Substitutions in a nanobody directed at an ASCH domain protein

A phenylalanine on a strand, in a site that also offers aliphatic side chains and a glutamate, is the landmark of the surface examined here. The target is an ASCH domain-containing protein from Weeksellaceae, and the binder is a nanobody. All structures and effects on binding described here are computed, and none has been measured.

Target sequence: MNYSENLKKKIDELNLSKENILYLPIARVHLRRIVDGSKTVEFRDLTDYYLKKINNYKNLQYDSTKPITHILFQGGYNADSPRVLAELKYTGAKFNANKDLPDEFIIYSKGREVIAMSLEEGEANYPNIFREAEIEGFENGDEYLALQLGRVVYTEGI

Starting nanobody: EVQLVESGGGLVQPGGSLRLSCAASGFTYTNYFDSWVRQAPGKGLEWIGRIYSSGSTSYNPSLESLVTISRDNSKNTLYLQMNSLRAEDTATYYCARLVIIGGIFILFREYWGQGTTVTVSS

Co-folded model of the target and the binder:
């Protein structure tokens, strides 16, 4: 993926490398909601693909020295598609490790610390994730990866 | 080699109390949570409750008034206190540990003990 000159400048200003930036395609309607602040969490299927990307996983090994700190969203697949660069504050996941046990909620931070909690604790401490998951149509029993966004630091083509 | 070993089962009268233990050994990971689960004869598994690394607990609502889960980190031992036992609490009781490796939960392992049998008989 080729960055525009203005995006390259912003990345340099923030002292980021490409290893710090997760690229995600997204529907334009959701991109606009990220910019206007009505959407603060991006959800993805809980899959090996996204887990590898979030953890900068290379050759089936963790690379803990190069954390993902920002997400570059692109609203479409064309070179001139709109783009938004946003901070990634932390990652959450709702999962079921065993069908005979209740669902679990975890928070994964930049330091790779994992905090596991009940769904009740998750809702109490991270109500934004649970509220936005419902808006996105997730139901009880569904699994997801939740990418909690921070500041929008760059936009183009909006 | 990692192990979870339950103990403390046995015969108890209705209305009685019993404390089960689950000794953990050989674990090198620090991100995990522990559950108690039981299986009555001829029935499926029934989740009792869970204790998290923070020390907080979550219980099956139908059992919450009867059970208390605790942990002694110095002994690496999980406990299940059961009170006011009834015949329907007759079951094999298991402890289970879910270990989350490296902060990516796709690399998790679930470990189970062998179980300890509790019989509540009038």
């Amino acid at each position: 993926m080729n960055y525009s000159e203005n995006l390259k400048k912003k990345i340099d200003e923030l002292n980021l490398s490409k290893e710090n930036i997760l690229y995600l395609p997204i529907a334009r309607v959701h991109l606009r909601r990220i910019v206007d602040g009505s959407k603060t969490v991006e959800f993805r299927d809980l899959t090996d693909y996204y887990l590898k990307k979030i953890n900068n996983y290379k050759n089936l090994q963790y690379d803990s020295t190069k954390p993902i700190t920002h997400i570059l969203f692109q609203g479409g697949y064309n070179a001139d598609s709109p783009r938004v660069l946003a901070e990634l504050k932390y990652t959450g996941a709702k999962f079921n490790a065993n069908k005979d046990l209740p669902d679990e909620f975890i928070i994964y931070s930049k330091g790779r610390e994992v905090i596991a909690m009940s769904l009740e604790e998750g809702e109490a401490n991270y109500p934004n994730i649970f509220r936005e998951a419902e808006i996105e149509g997730f139901e009880n029993g569904d699994e997801y990866l939740a990418l909690q966004l921070g500041r929008v630091v760059y936009t183009e083509g909006i | 080699e990692v192990q979870l070993v339950e103990s403390g089962g046995g015969l108890v009268q209705p209305g009685g109390s019993l404390r089960l233990s689950c000794a953990a050994s050989g674990f090198t990971y620090t991100n995990y949570f522990d559950s108690w689960v039981r299986q009555a004869p001829g029935k499926g598994l029934e989740w009792i409750g869970r204790i998290y690394s923070s020390g907080s607990t979550s219980y099956n609502p139908s059992l919450e008034s009867l059970v208390t889960i605790s942990r002694d980190n110095s002994k690496n031992t999980l406990y299940l206190q059961m009170n006011s036992l009834r015949a329907e609490d007759t079951a094999t009781y298991y402890c289970a540990r879910l270990v989350i490796i490296g902060g990516i939960f796709i690399l998790f392992r679930e470990y189970w003990g062998q179980g300890t049998t509790v019989t509540v008989s009038s």

Each mutant is compared with the reference, the best design up to that point. Substitutions always belong to the nanobody.

Y52L/S54D/I101L, spanning CDR2 and CDR3, is predicted to diminish binding. Neither this mutant nor the starting nanobody can be placed reliably on the target, so contacts cannot explain the difference.

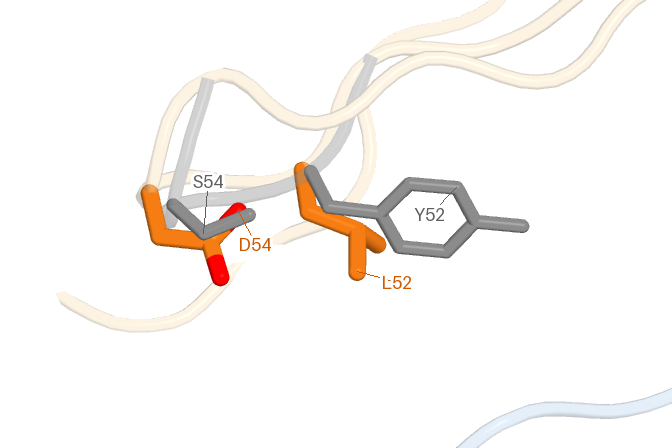
Y52L/S54D, with the old binder overlaid on the new pose, shows old side chains in gray and new ones in orange, while target residues, otherwise blue, lie too far away to appear. Throughout, dashed lines are the polar contacts of just the one model drawn; the text follows the consensus of the predictions, so the two can differ.

S53T/F105P/I106L is predicted to boost binding greatly and becomes the reference. A defined pose emerges: in CDR3, L106 rests against target L46, A93 and F95, and P105 against target I54, while T53 in CDR2 grazes target E113 and V114. Proline may restrain the loop so that leucine meets this nonpolar patch, although no substitution can be credited individually.

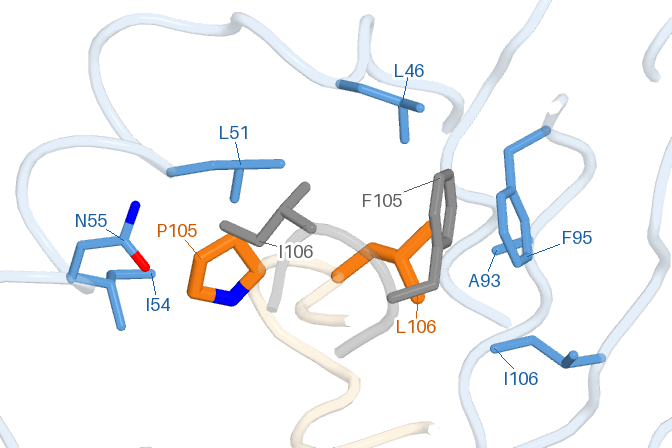
F105P/I106L is shown near target L46, I54, A93 and F95, with the old binder overlaid on the new pose.

With S58A/I104L/R109K, predicted binding diminishes sharply. In the reference, S58 in CDR2 and R109 in CDR3 have no lasting partners, and I104 in CDR3 skims a largely hydrophobic patch including target L51, I68 and L147. The mutant has no dependable pose, a loss these sparse contacts do not explain.

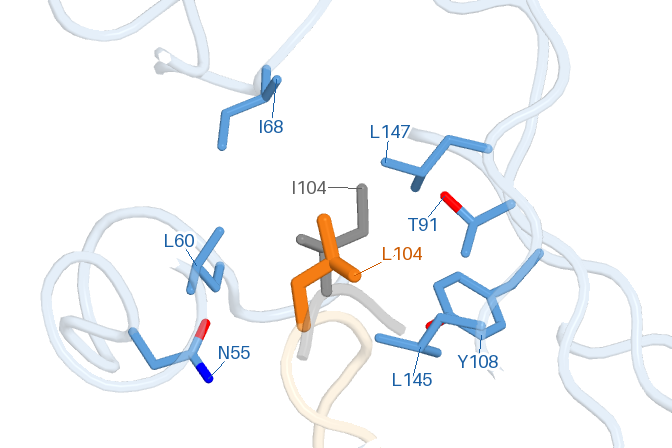
I104L is shown among target L60, I68, T91 and L147.

Y52N/L107F/F108L is also predicted to diminish binding greatly, and its placement is uncertain. In the reference, Y52 in CDR2 lies along target A116, M117 and S118, and F108 in CDR3 against target F95 and A97, whereas L107 has no regular partner. Removing both contacting rings plausibly sacrifices broad packing surfaces.

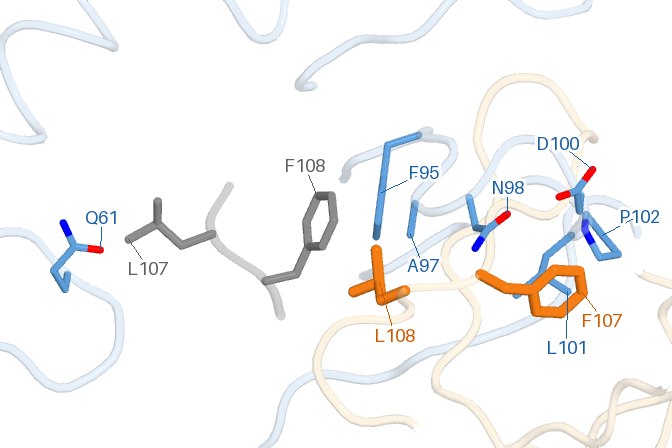
L107F/F108L is overlaid on the earlier pose near target F95, A97 and L101.

A large drop in predicted binding follows R50Y/L98A/E110A, and the pose becomes unreliable. The reference's R50 in CDR2 forms a salt bridge with target E104. In its CDR3, L98 contacts target F95, A97 and E104, and E110 hydrogen bonds to target N98. Tyrosine lacks the positive charge and alanine the reach, so any of these losses could contribute.

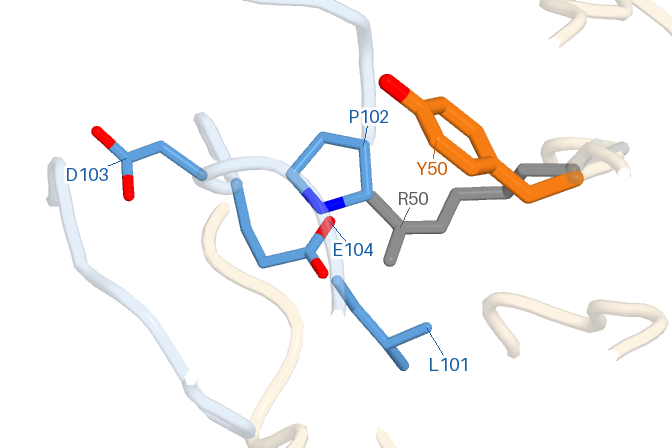
R50Y is overlaid on the earlier pose beside target P102, D103 and E104.

F33K/G103Q/L107Q is predicted to diminish binding severely, again without a settled pose. The reference's F33 in CDR1 leans on target E104 and A116, and its G103 in CDR3 brushes target Y62, Y108 and L145. Lysine may replace the ring poorly despite the nearby acid, and glutamine may hinder a turn that glycine permits.

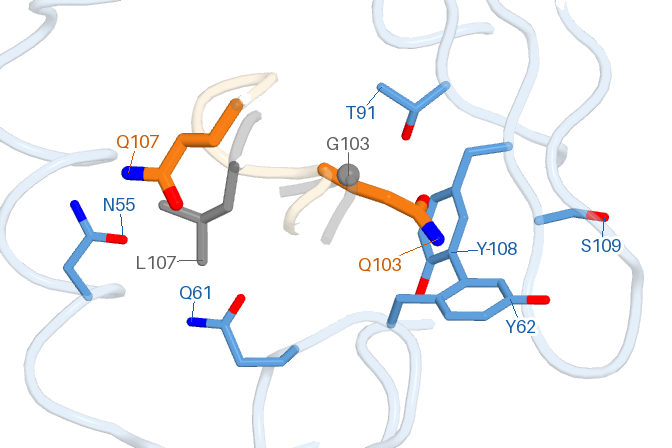
G103Q/L107Q is overlaid on the earlier pose near target Q61, Y62 and Y108.

F33Y/I104V/E110S is predicted to diminish binding. Nanobody Y33 keeps the ring contacts and adds a hydrogen bond to target E104, but V104 moves toward target K52, N55 and Y57. Nanobody S110 loses the hydrogen bond to target N98, and L106 separates from target L46. These changes may outweigh the added bond.

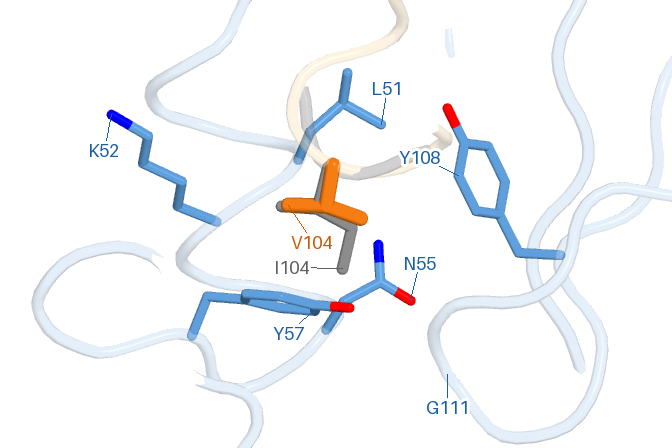
I104V is shown near target L51, K52, N55 and Y57, with the old binder overlaid on the new pose.

I104L/R109K/E110M, entirely within CDR3, is predicted to boost binding and is carried forward as the reference. Nanobody L104 settles against target L51 and I68, which isoleucine only skims. M110 exchanges the hydrogen bond to target N98 for nonpolar contact with target L101, while K109 remains unengaged. Better hydrophobic packing is a reasonable explanation. However, I104L/R109K fares badly alongside S58A, so the pair does not guarantee a gain.

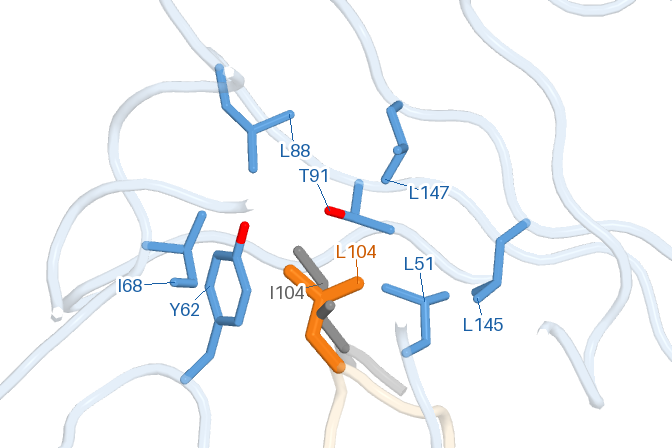
I104L is shown with target L51, I68, L88 and L147.

Against this reference, T53I/S58K/L104P is predicted to diminish binding greatly. Nanobody P104 meets target T91 and L145 instead of L51 and I68, and I53 loses threonine's light contacts. Nanobody K58 gains a salt bridge to target E120, and S56 a hydrogen bond to target E121. These polar additions in CDR2 apparently cannot offset the changes elsewhere.

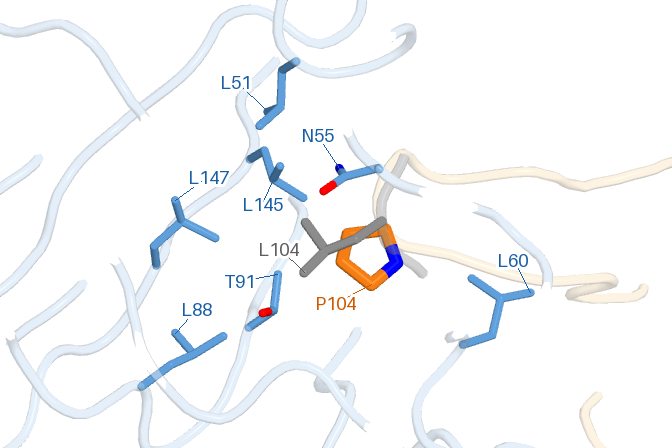
L104P is shown near target L51, T91 and L145.

For Y29S/L98R/M110W, the prediction is greatly diminished binding and no trustworthy pose. The reference's Y29 in CDR1 contacts target Q61, its L98 sits against target F95, A97 and E104, and its M110 meets target L101. Serine removes a ring, arginine brings charge to a partly nonpolar spot, and tryptophan may be too bulky.

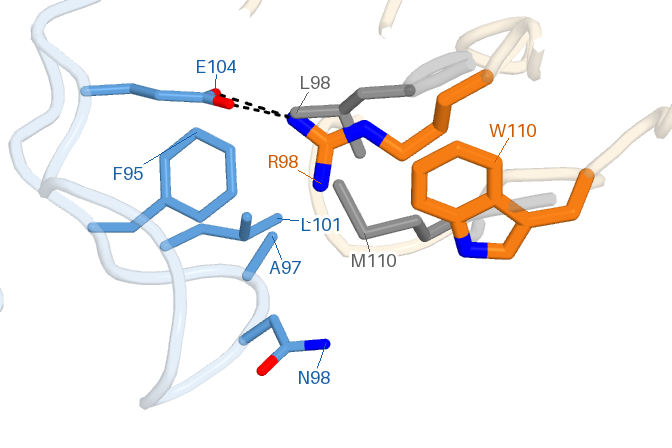
L98R/M110W is shown with target F95, A97, L101 and E104.

Y52L/S56R/F108Y leaves predicted binding about the same, and the reference stands. Nanobody Y108 preserves the contacts with target F95 and A97, suggesting that either ring serves. In CDR2, L52 retains only a glancing contact with target A116, and R56 loses serine's faint contact with target E121. A ring at nanobody position 52 therefore seems dispensable in this setting.

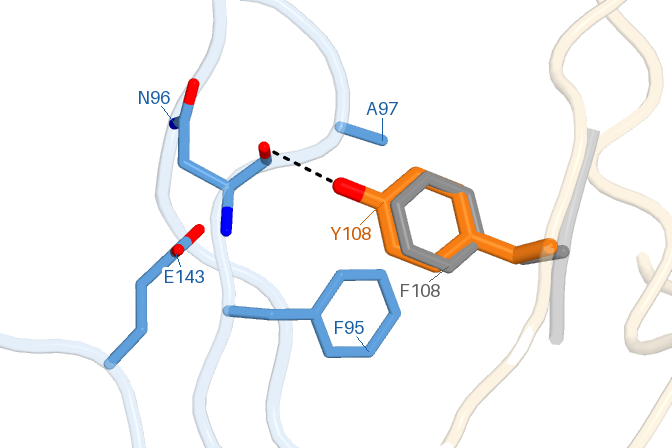
F108Y is shown beside target F95, N96 and A97.

Binding is predicted to diminish with F33M/L104I/M110F. Nanobody M33 still reaches target A116 but loses target I106. Nanobody I104 and F110 keep their predecessors' partners, the former adding target L147 and the latter target A97 and N98. Extra contacts thus need not help, and the missing CDR1 ring is one possible cause.

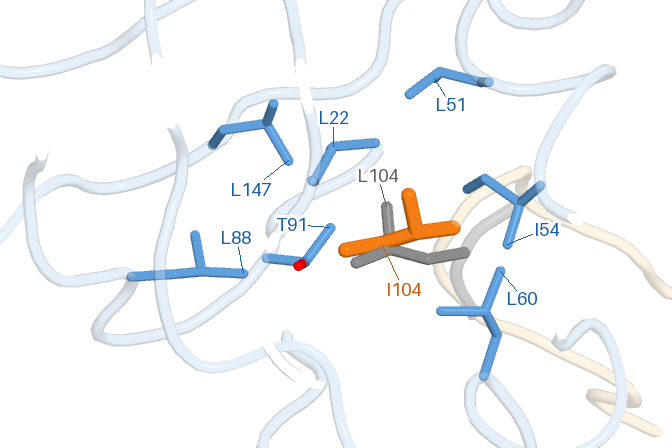
L104I is shown among target L51, I54, L88 and L147.

F33L/Y52R/G103R is predicted to diminish binding strongly, and the pose changes. Nanobody R103 loses glycine's backbone hydrogen bond to target Y108 and approaches target R112, which probably repels it. Nanobody L33 leaves target I106 and A116 for target E104, with which R52 forms a salt bridge. Framework contacts also rearrange, and nanobody L98 parts from target A97.

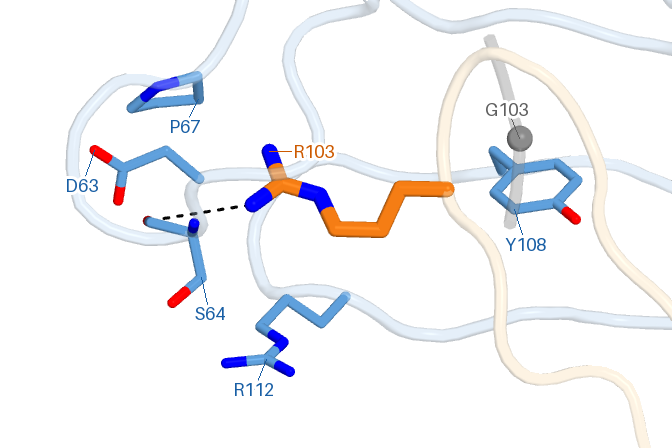
G103R is shown near target P67, Y108 and R112.

A large predicted loss of binding also accompanies F33W/I101R/P105F. Nanobody W33 retains the ring contacts and hydrogen bonds to target E104. In CDR3, F105 presses more firmly on target L51 than proline does, while R101 loses a faint contact with target Q61. The nanobody repositions, however, separating its I100 from target I106 and its L106 from target L46. Added bulk or the loss of proline's restraint could be responsible.

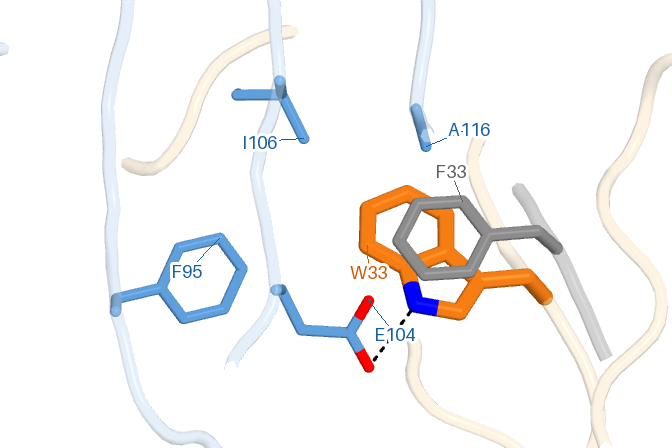
F33W is shown with target F95, E104, I106 and A116.

N31S/F33I/L104Q is predicted to diminish binding greatly, leaving the placement unresolved. In the reference, N31 in CDR1 hydrogen bonds to the backbone of target V114, which serine may be too short to reach. Isoleucine removes the ring facing target I106 and A116, and glutamine offers a polar amide to the hydrophobic target L51 and I68.

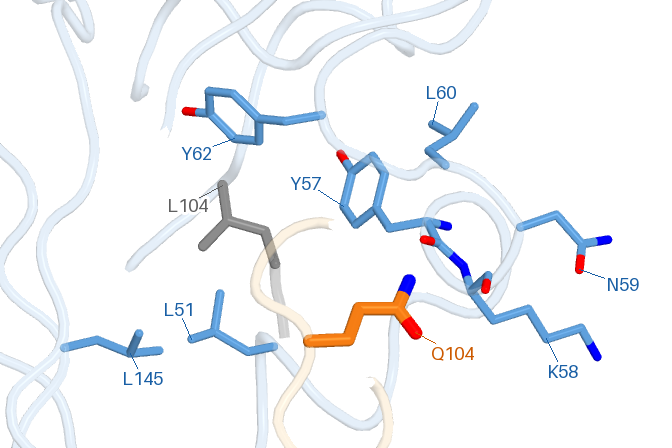
L104Q is overlaid on the earlier pose near target L51, Y57, L60 and Y62.

The best design overall carries S53T/I104L/F105P/I106L/R109K/E110M. It is predicted to bind far better than the starting nanobody, with moderate confidence in the modelled interface.

Final sequence: EVQLVESGGGLVQPGGSLRLSCAASGFTYTNYFDSWVRQAPGKGLEWIGRIYTSGSTSYNPSLESLVTISRDNSKNTLYLQMNSLRAEDTATYYCARLVIIGGLPLLFKMYWGQGTTVTVSS

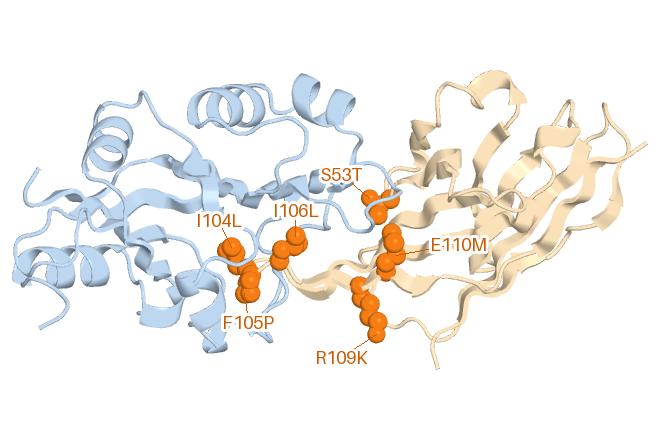
The final complex shows the target in pale blue and the nanobody in pale orange, with side chains that differ from the start as orange spheres.

The predictions favor a hydrophobic CDR3, although substitutions made in groups leave individual roles inferred. Nanobody L104 meets target L51 and I68, while nanobody L98, L106 and an aromatic residue at 108 gather around target F95. Nanobody I100 reaches target I106 and V114, and M110 joins framework W47 at target L101. Glycine at 103 and proline at 105 probably help shape the loop. Elsewhere in the nanobody, the favored arrangement has N31 at the backbone of target V114, phenylalanine at 33 against target I106 and A116, and R50 paired with target E104.

The predictions disfavor combinations that replace nanobody F33, enlarge G103, shrink or charge L98, or put valine, proline or glutamine at 104. New salt bridges and hydrogen bonds do not rescue the mutants in which the established packing is disturbed.